# Side chains for a minibinder against a nuclease-like domain

An arginine at the end of a helix, with histidines on either side, marks this site on the Phage-Barnase-EndoU-ColicinE5/D-RelE like nuclease 2 domain-containing protein. Every structure and binding outcome here is computed, and none is measured.

The target sequence is: MLFVDYEGRNIRLSEERWKHIQERHPETVGKEKFIEETISMPDFIQEGNKGELIAIRKYKKTPITENKYFVVVYKLQKTDGFLITSYFTRRPSFRRKLIWKK

The starting minibinder is: NNNVSSSTQRTVSRNLRKIDRMLDRLERLIEKRARKGGASRRRVQEDIDAAAQNLQLAFDALFDDVMDHGASRSQMRELRSQMRQFARLQQRS

In silico complex, binder last:
Amino acid sequence: MLFVDYEGRNIRLSEERWKHIQERHPETVGKEKFIEETISMPDFIQEGNKGELIAIRKYKKTPITENKYFVVVYKLQKTDGFLITSYFTRRPSFRRKLIWKK
Amino acid sequence: NNNVSSSTQRTVSRNLRKIDRMLDRLERLIEKRARKGGASRRRVQEDIDAAAQNLQLAFDALFDDVMDHGASRSQMRELRSQMRQFARLQQRS
């Protein structure tokens, strides 16, 4: 699968990695649209511990009622990148450095 | 082009120990929250949220290493046990 991030960069997601993400985060099964929306139109982006981008978007409705945030963690290479993981959460950390805010 | 299996095993073992310490810290923070109210409780909640997100990133990084390079059976059993522990702590966090 291929996604486009908020700055127009191509972000790859292999079938094997997507299977792994769904195994770890069963609520993401069939929710590729949340990945697409969050990576292209985040509410904010945090810096990860090893230079990852942590794109975060708050939703009014999600598969898990209390988990209103969707998180997409991805890493950039030169002009493109790859998705690491994604999941729904009740609250992300708000202490991380912001790379970008809507 | 080198002895990646040996180096990979040491890296996985180190990260498993790191995750174990992070899980212990997350549990202690959840217990600490139960003793707090008001602003102190909100500050502890921020610590919990940060610790949980750090754990998520650490597990994902370790899974990436394991997918690329492999791990021993005992390392995989430990990783699966830690994942179950994390899931239980996340429900409480």
């Amino acid at each position: 699968m291929l996604f486009v991030d908020y700055e127009g960069r191509n972000i790859r997601l292999s079938e094997e990695r997507w299977k792994h993400i769904q195994e770890r985060h069963p609520e993401t099964v069939g929710k590729e649209k949340f990945i697409e929306e969050t990576i292209s139109m985040p509410d904010f982006i945090q810096e990860g511990n090893k230079g990852e981008l942590i794109a975060i978007r708050k939703y009014k409705k999600t598969p898990i009622t209390e988990n209103k945030y969707f998180v997409v963690v991805y890493k950039l290479q030169k002009t493109d990148g790859f998705l690491i993981t994604s999941y729904f959460t009740r609250r992300p950390s708000f202490r991380r450095k912001l790379i970008w805010k809507k | 082009n080198n002895n990646v299996s040996s180096s990979t095993q040491r890296t996985v073992s180190r990260n498993l120990r790191k995750i174990d310490r992070m899980l212990d810290r997350l549990e202690r923070l959840i217990e600490k929250r139960a003793r707090k109210g008001g602003a102190s409780r909100r500050r502890v909640q921020e610590d919990i949220d940060a610790a949980a997100q750090n754990l998520q990133l650490a597990f994902d990084a370790l899974f990436d290493d394991v997918m690329d390079h492999g791990a021993s059976r005992s390392q995989m059993r430990e990783l699966r046990s830690q994942m179950r522990q994390f899931a239980r702590l996340q429900q409480r966090s």

That arginine is target R24, and the binder faces the site mainly with its second helix. All changes are to the binder. Each mutant is made from, and compared with, the working design, meaning the best so far.

## The target's arginine-rich loop

How does the D49S and S93Y mutant rank against the starting design? Below it, in the prediction. Binder D49 forms a salt bridge with target R91, whereas serine touches the arginine without pairing its charge. Binder Y93 gains a backbone hydrogen bond to target R90, but binder Q53, F63 and M67 each lose some packing. The missing bridge is a plausible cause, though neither change is isolated.

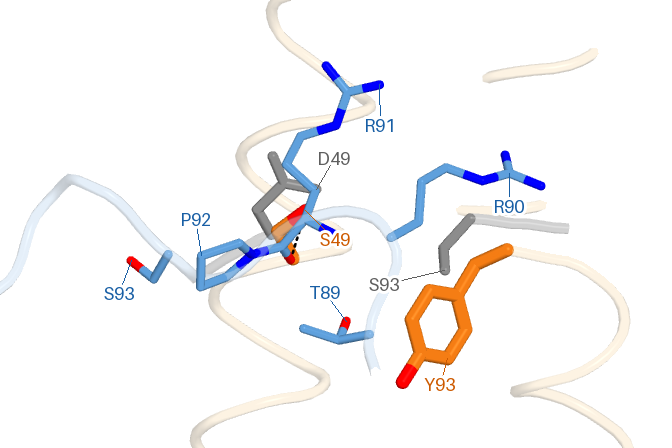
D49S and S93Y beside target R90 and R91, with old side chains gray, new ones orange and target residues blue. Dashes in these pictures mark polar contacts in a single prediction; some don't hold up in repeat predictions, and the text doesn't count them.

Would D49R with N54T bind better or worse? Far worse, as modelled. Originally, binder D49 pairs with target R91 and binder N54 hydrogen-bonds to target R96, but the mutant cannot be placed reliably. An arginine facing R91 probably brings repulsion, and threonine may also miss R96.

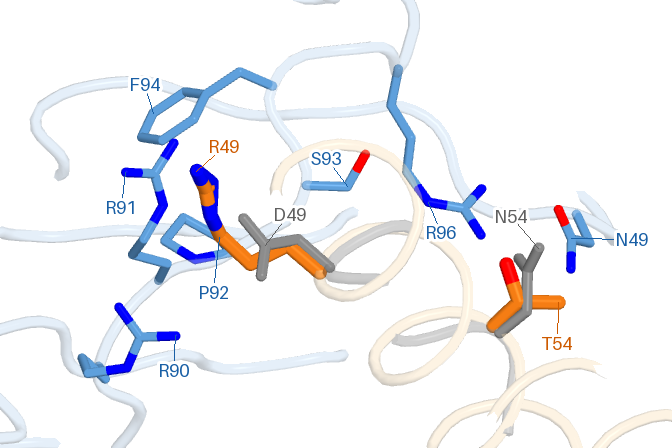
D49R and N54T, laid onto the earlier pose, near target R91 and R96.

## Both ends of the binding helix

Does the E46I and M67K mutant hold the target more tightly? The prediction says yes, and it becomes the working design. Position 46 trades a salt bridge with target R95 for packing, while lysine lies against target H20 as methionine did. The hydrogen bond to target H25 passes from binder Q56 to D60, and binder L57 loses its packing. Neither change can take the credit alone.

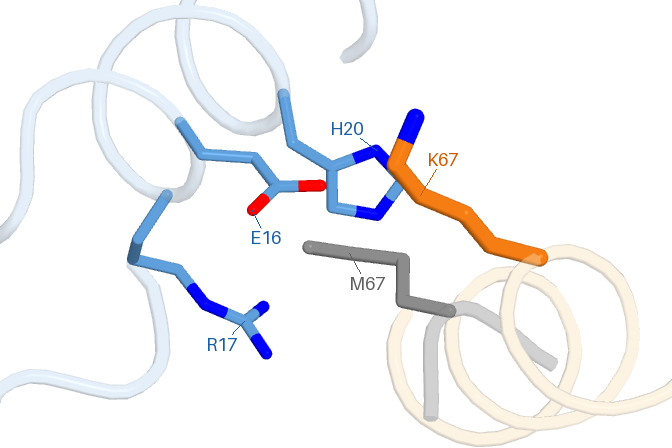
M67K beside target E16, R17 and H20.

Where does I46E with D64N rank? Above the working design in predicted binding, so both changes carry forward. The restored glutamate only grazes target R95. Asparagine gives up aspartate's salt bridge with target R17 but rests against it and hydrogen-bonds to the backbone of target I84, plausibly because an amide can donate a hydrogen bond. Binder K67 now pairs with target E23, and binder L57 regains target V73.

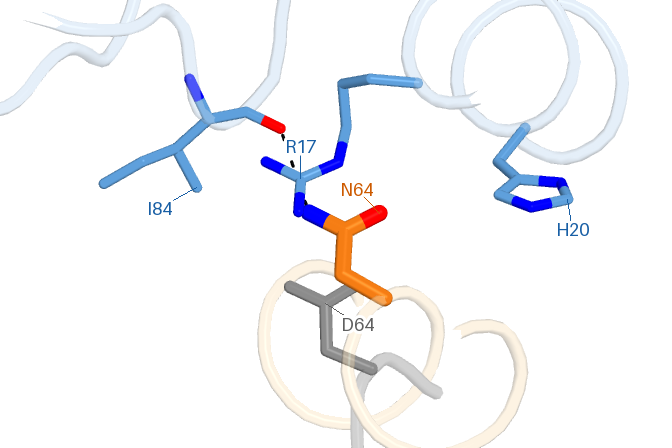
D64N among target R17, H20 and I84.

Is binding better or worse with E46V and F63I? It is predicted to be far worse. Binder F63 lies across target H20, E23 and R24, and no dependable pose emerges for the mutant. Since E46 makes little contact, the likelier cause is replacing a broad, flat ring with a branched side chain.

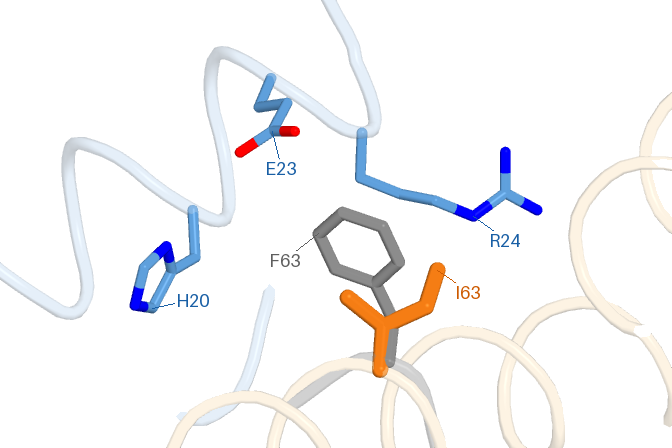
F63I, laid onto the earlier pose, with target H20, E23 and R24.

## The middle of the binding helix

Does Q56D tighten the hold? No, the modelled grip loosens greatly. Aspartate keeps glutamine's packing on target Y87 and adds a salt bridge with target R24, but binder Q53 loses its hydrogen bond to the backbone of target S93 and engages target R96. The new charge may disturb its neighbours, including binder D60, which already pairs with R24.

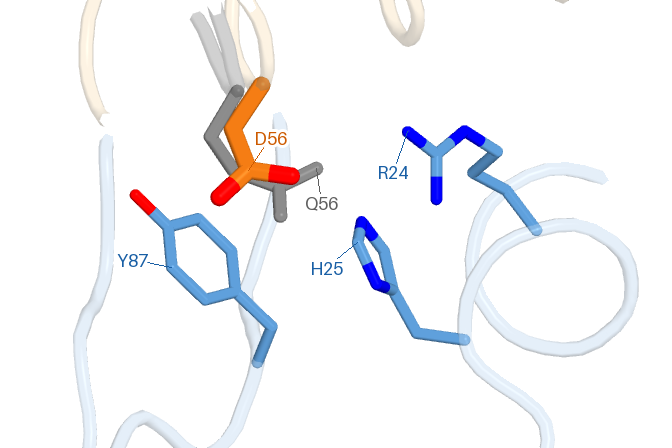
Q56D near target R24, H25 and Y87.

How should N54E be ranked? Below the working design, by computation. Asparagine hydrogen-bonds to target R96, whereas glutamate meets target R24, H25 and T85 in a different pose. An acid might seem a natural partner for R96, but this surface offers competing arginines.

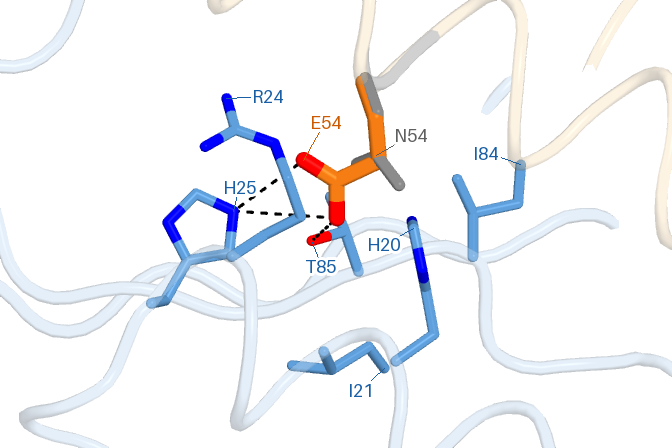
N54E with target R24, H25 and T85, the old binder laid onto the mutant's pose.

Would L57A bind better or worse? Much worse, the prediction suggests. Leucine rests on target V73, a hydrophobic contact amid many polar ones, and with alanine the binder's placement becomes uncertain. A methyl group is probably too short to fill that space.

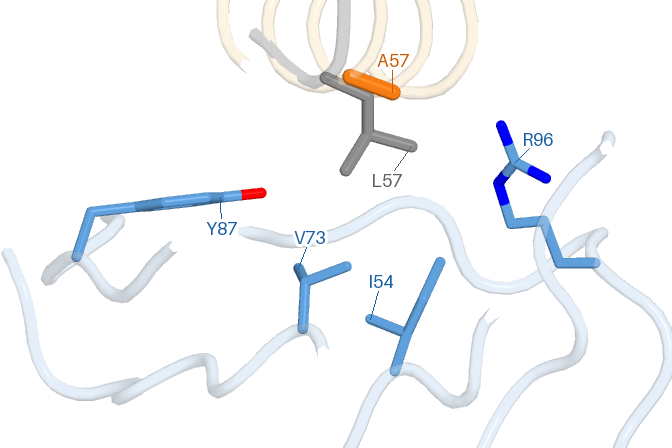
L57A, laid onto the earlier pose, facing target I54, V73 and Y87.

Do Q56N and F63W together strengthen the grip? Seemingly not, as the computed grip stays similar. Asparagine keeps the contact with target Y87 and hydrogen-bonds to target R24. Tryptophan covers the same residues as phenylalanine and adds a hydrogen bond to the backbone of target H20. Both appear tolerated, but neither is kept.

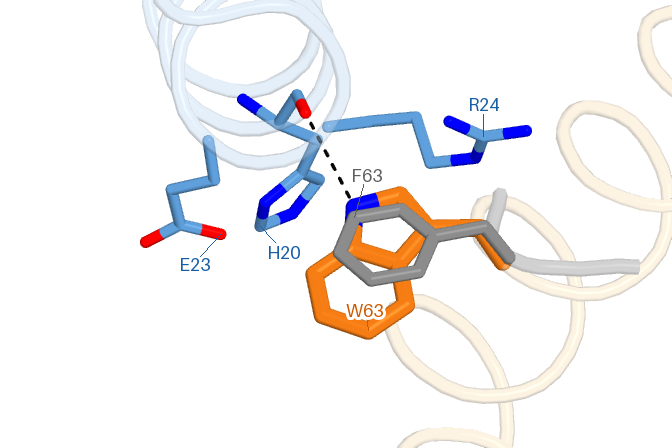
F63W against target H20, E23 and R24.

Where does D47E with L57E stand? Far below the working design, in the prediction. Binder D47 pairs with target R95 and binder L57 touches target V73, but the mutant has no trustworthy pose. D47E preserves the charge, so suspicion falls on placing a carboxylate against hydrophobic V73.

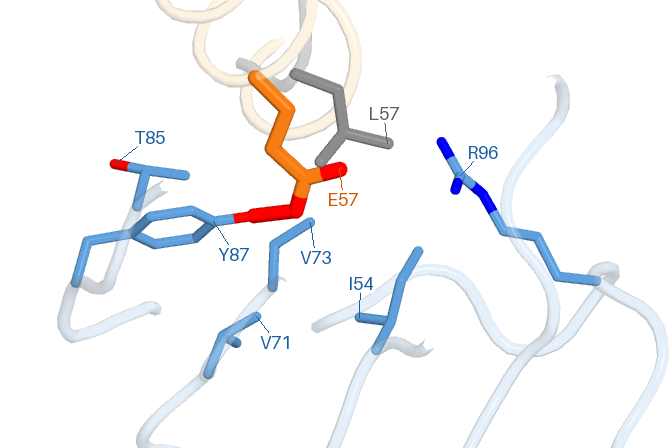
L57E near target I54, V71 and V73.

## Along the target's helix

Would the F59L mutant bind the target better or worse? Better, as modelled, and the change joins the working design. Phenylalanine and leucine both merely brush target R24, so the contacts do not explain the gain.

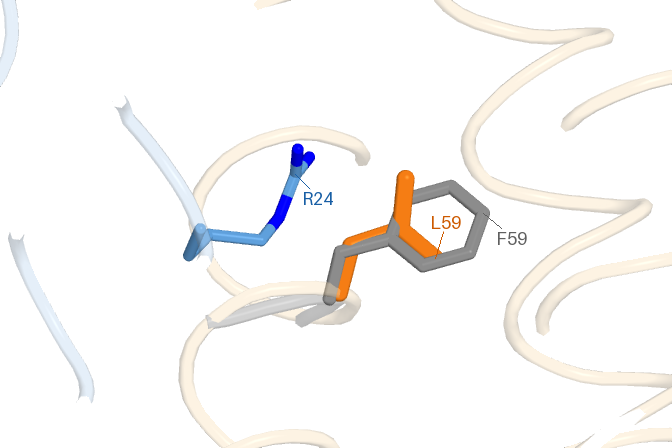
F59L beside target R24.

Does the D60E and R80Q mutant hold on more firmly? No, its expected grip is far weaker. Binder D60 forms a salt bridge with target R24 and hydrogen-bonds to target H25 and T85, while glutamate finds no lasting partner in an altered pose. Position 80, on the third helix, exchanges its bridge to target E23 for contact with target P26. The longer acid may not fit aspartate's network, though either change could be responsible.

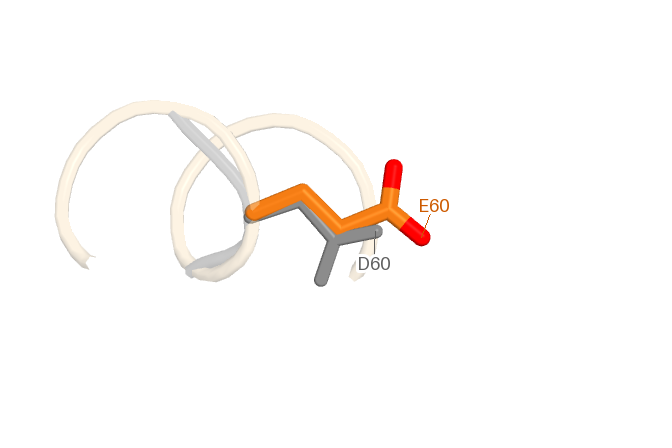
D60E, with the old binder laid onto the mutant's pose.

How does N64W rank? Its predicted binding falls below the working design's. Tryptophan keeps asparagine's contacts with target R17 and I84 and spreads over target H20, I21, R24 and T85. However, binder L57 leaves target V73, binder F63 leaves H20, and binder D68 loses its bridge to R17. The bulk seems to displace its neighbours.

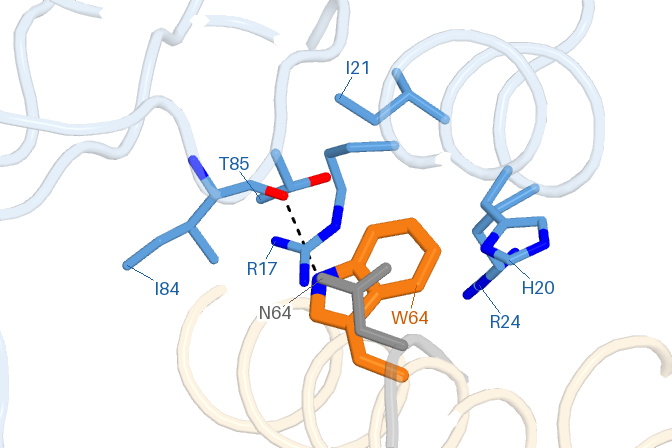
N64W among target R17, H20, I21, R24, I84 and T85.

Would D68E bind better or worse? Neither, as it is modelled about the same and is not kept. Both acids pair with target R17, and glutamate also touches target H20. Length appears to matter little here.

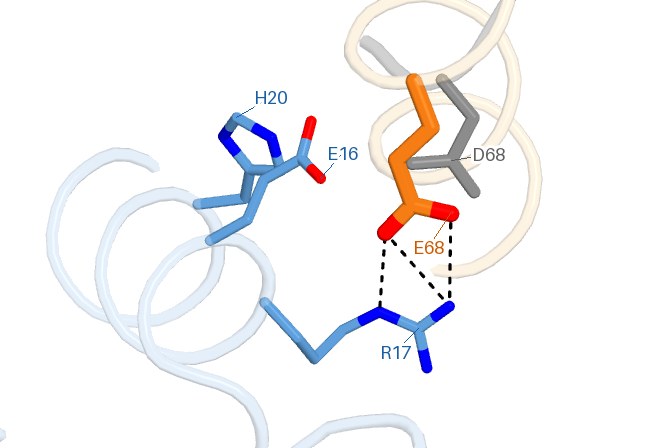
D68E beside target E16, R17 and H20.

## Around target Y87 and the adjoining loop

Do D49E and Q53H give a tighter hold? No, the predicted hold is much looser. Glutamate preserves the bridge to target R91. Histidine keeps glutamine's contacts with target S93 and touches target P92, but hydrogen-bonds to target Y87 in place of target Q46. Losing Q46 may be the cost, although the two changes are not separated.

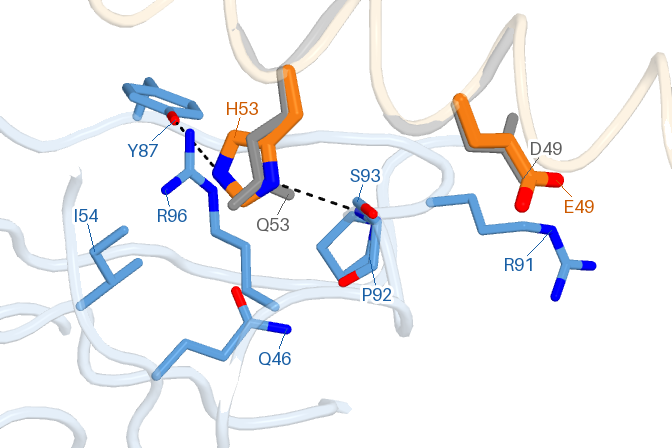
Q53H and D49E with target Q46, Y87, R91, P92 and S93.

Where does Q56T rank? Level with the working design, by prediction, so glutamine stays. Threonine also leans on target Y87, and binder E46 gains a bridge to target R95 without evident benefit. Position 56 seems to accept several neutral polar side chains.

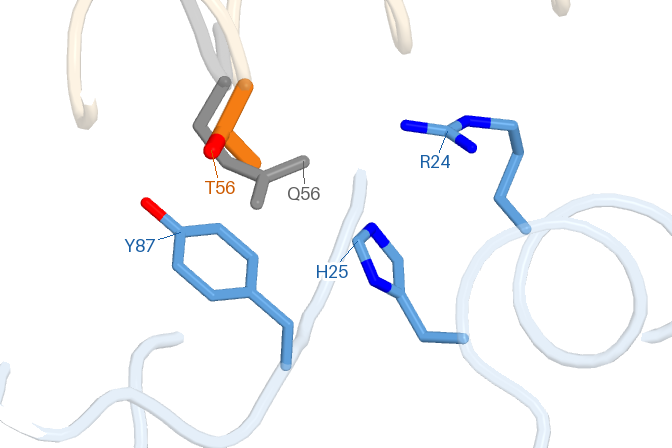
Q56T near target R24, H25 and Y87.

Is binding better or worse with D65F and Q90D? It is computed to be about the same, and neither is kept. Binder position 65 makes no sustained target contact either way. Binder position 90 retains a backbone hydrogen bond to target R90, which probably depends little on the binder's side chain.

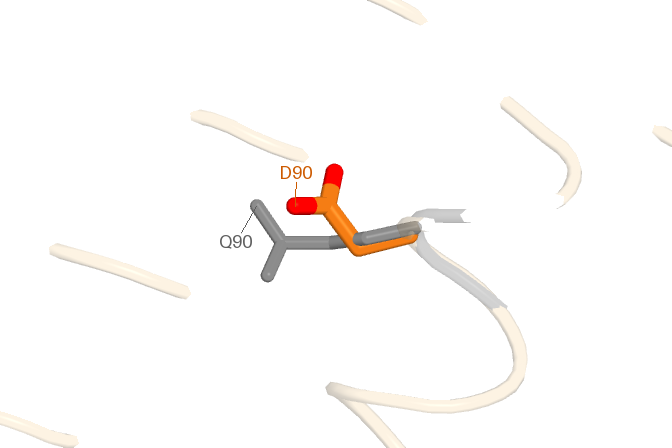
The binder's Q90D change in close-up.

## The whole interface

The best design carries F59L, D64N and M67K. It ranks far above the start in predicted binding, with a confidently modelled interface.

Its sequence is: NNNVSSSTQRTVSRNLRKIDRMLDRLERLIEKRARKGGASRRRVQEDIDAAAQNLQLALDALFNDVKDHGASRSQMRELRSQMRQFARLQQRS

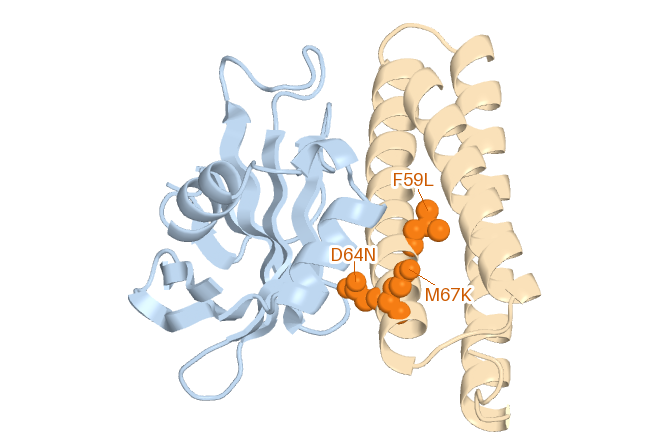
The final complex, with the target pale blue, the binder pale orange and side chains that differ from the start as orange spheres.

What does this target want from a binder? The predictions favor a helix with acids placed opposite particular target arginines: D47 at R95, D49 at R91, D60 at R24, and either acid at position 68 for R17. Binder K67 and R80 answer target E23. Packing comes from a leucine at 57 against target V73 and an aromatic ring at 63 across the target's helix. Leucine is also preferred to phenylalanine at 59, for reasons that remain unclear.

Neutral amides suit the hydrogen-bonding positions, with binder Q53 reaching target Q46 and S93, N54 reaching target R96, and N64 reaching the backbone of target I84. The predictions argue against acids at 54 or 56, alanine at 57 and tryptophan at 64. Less directly, the paired changes warn against removing the acid at 49, charging 57, losing the ring at 63, or altering Q53, D60 and R80.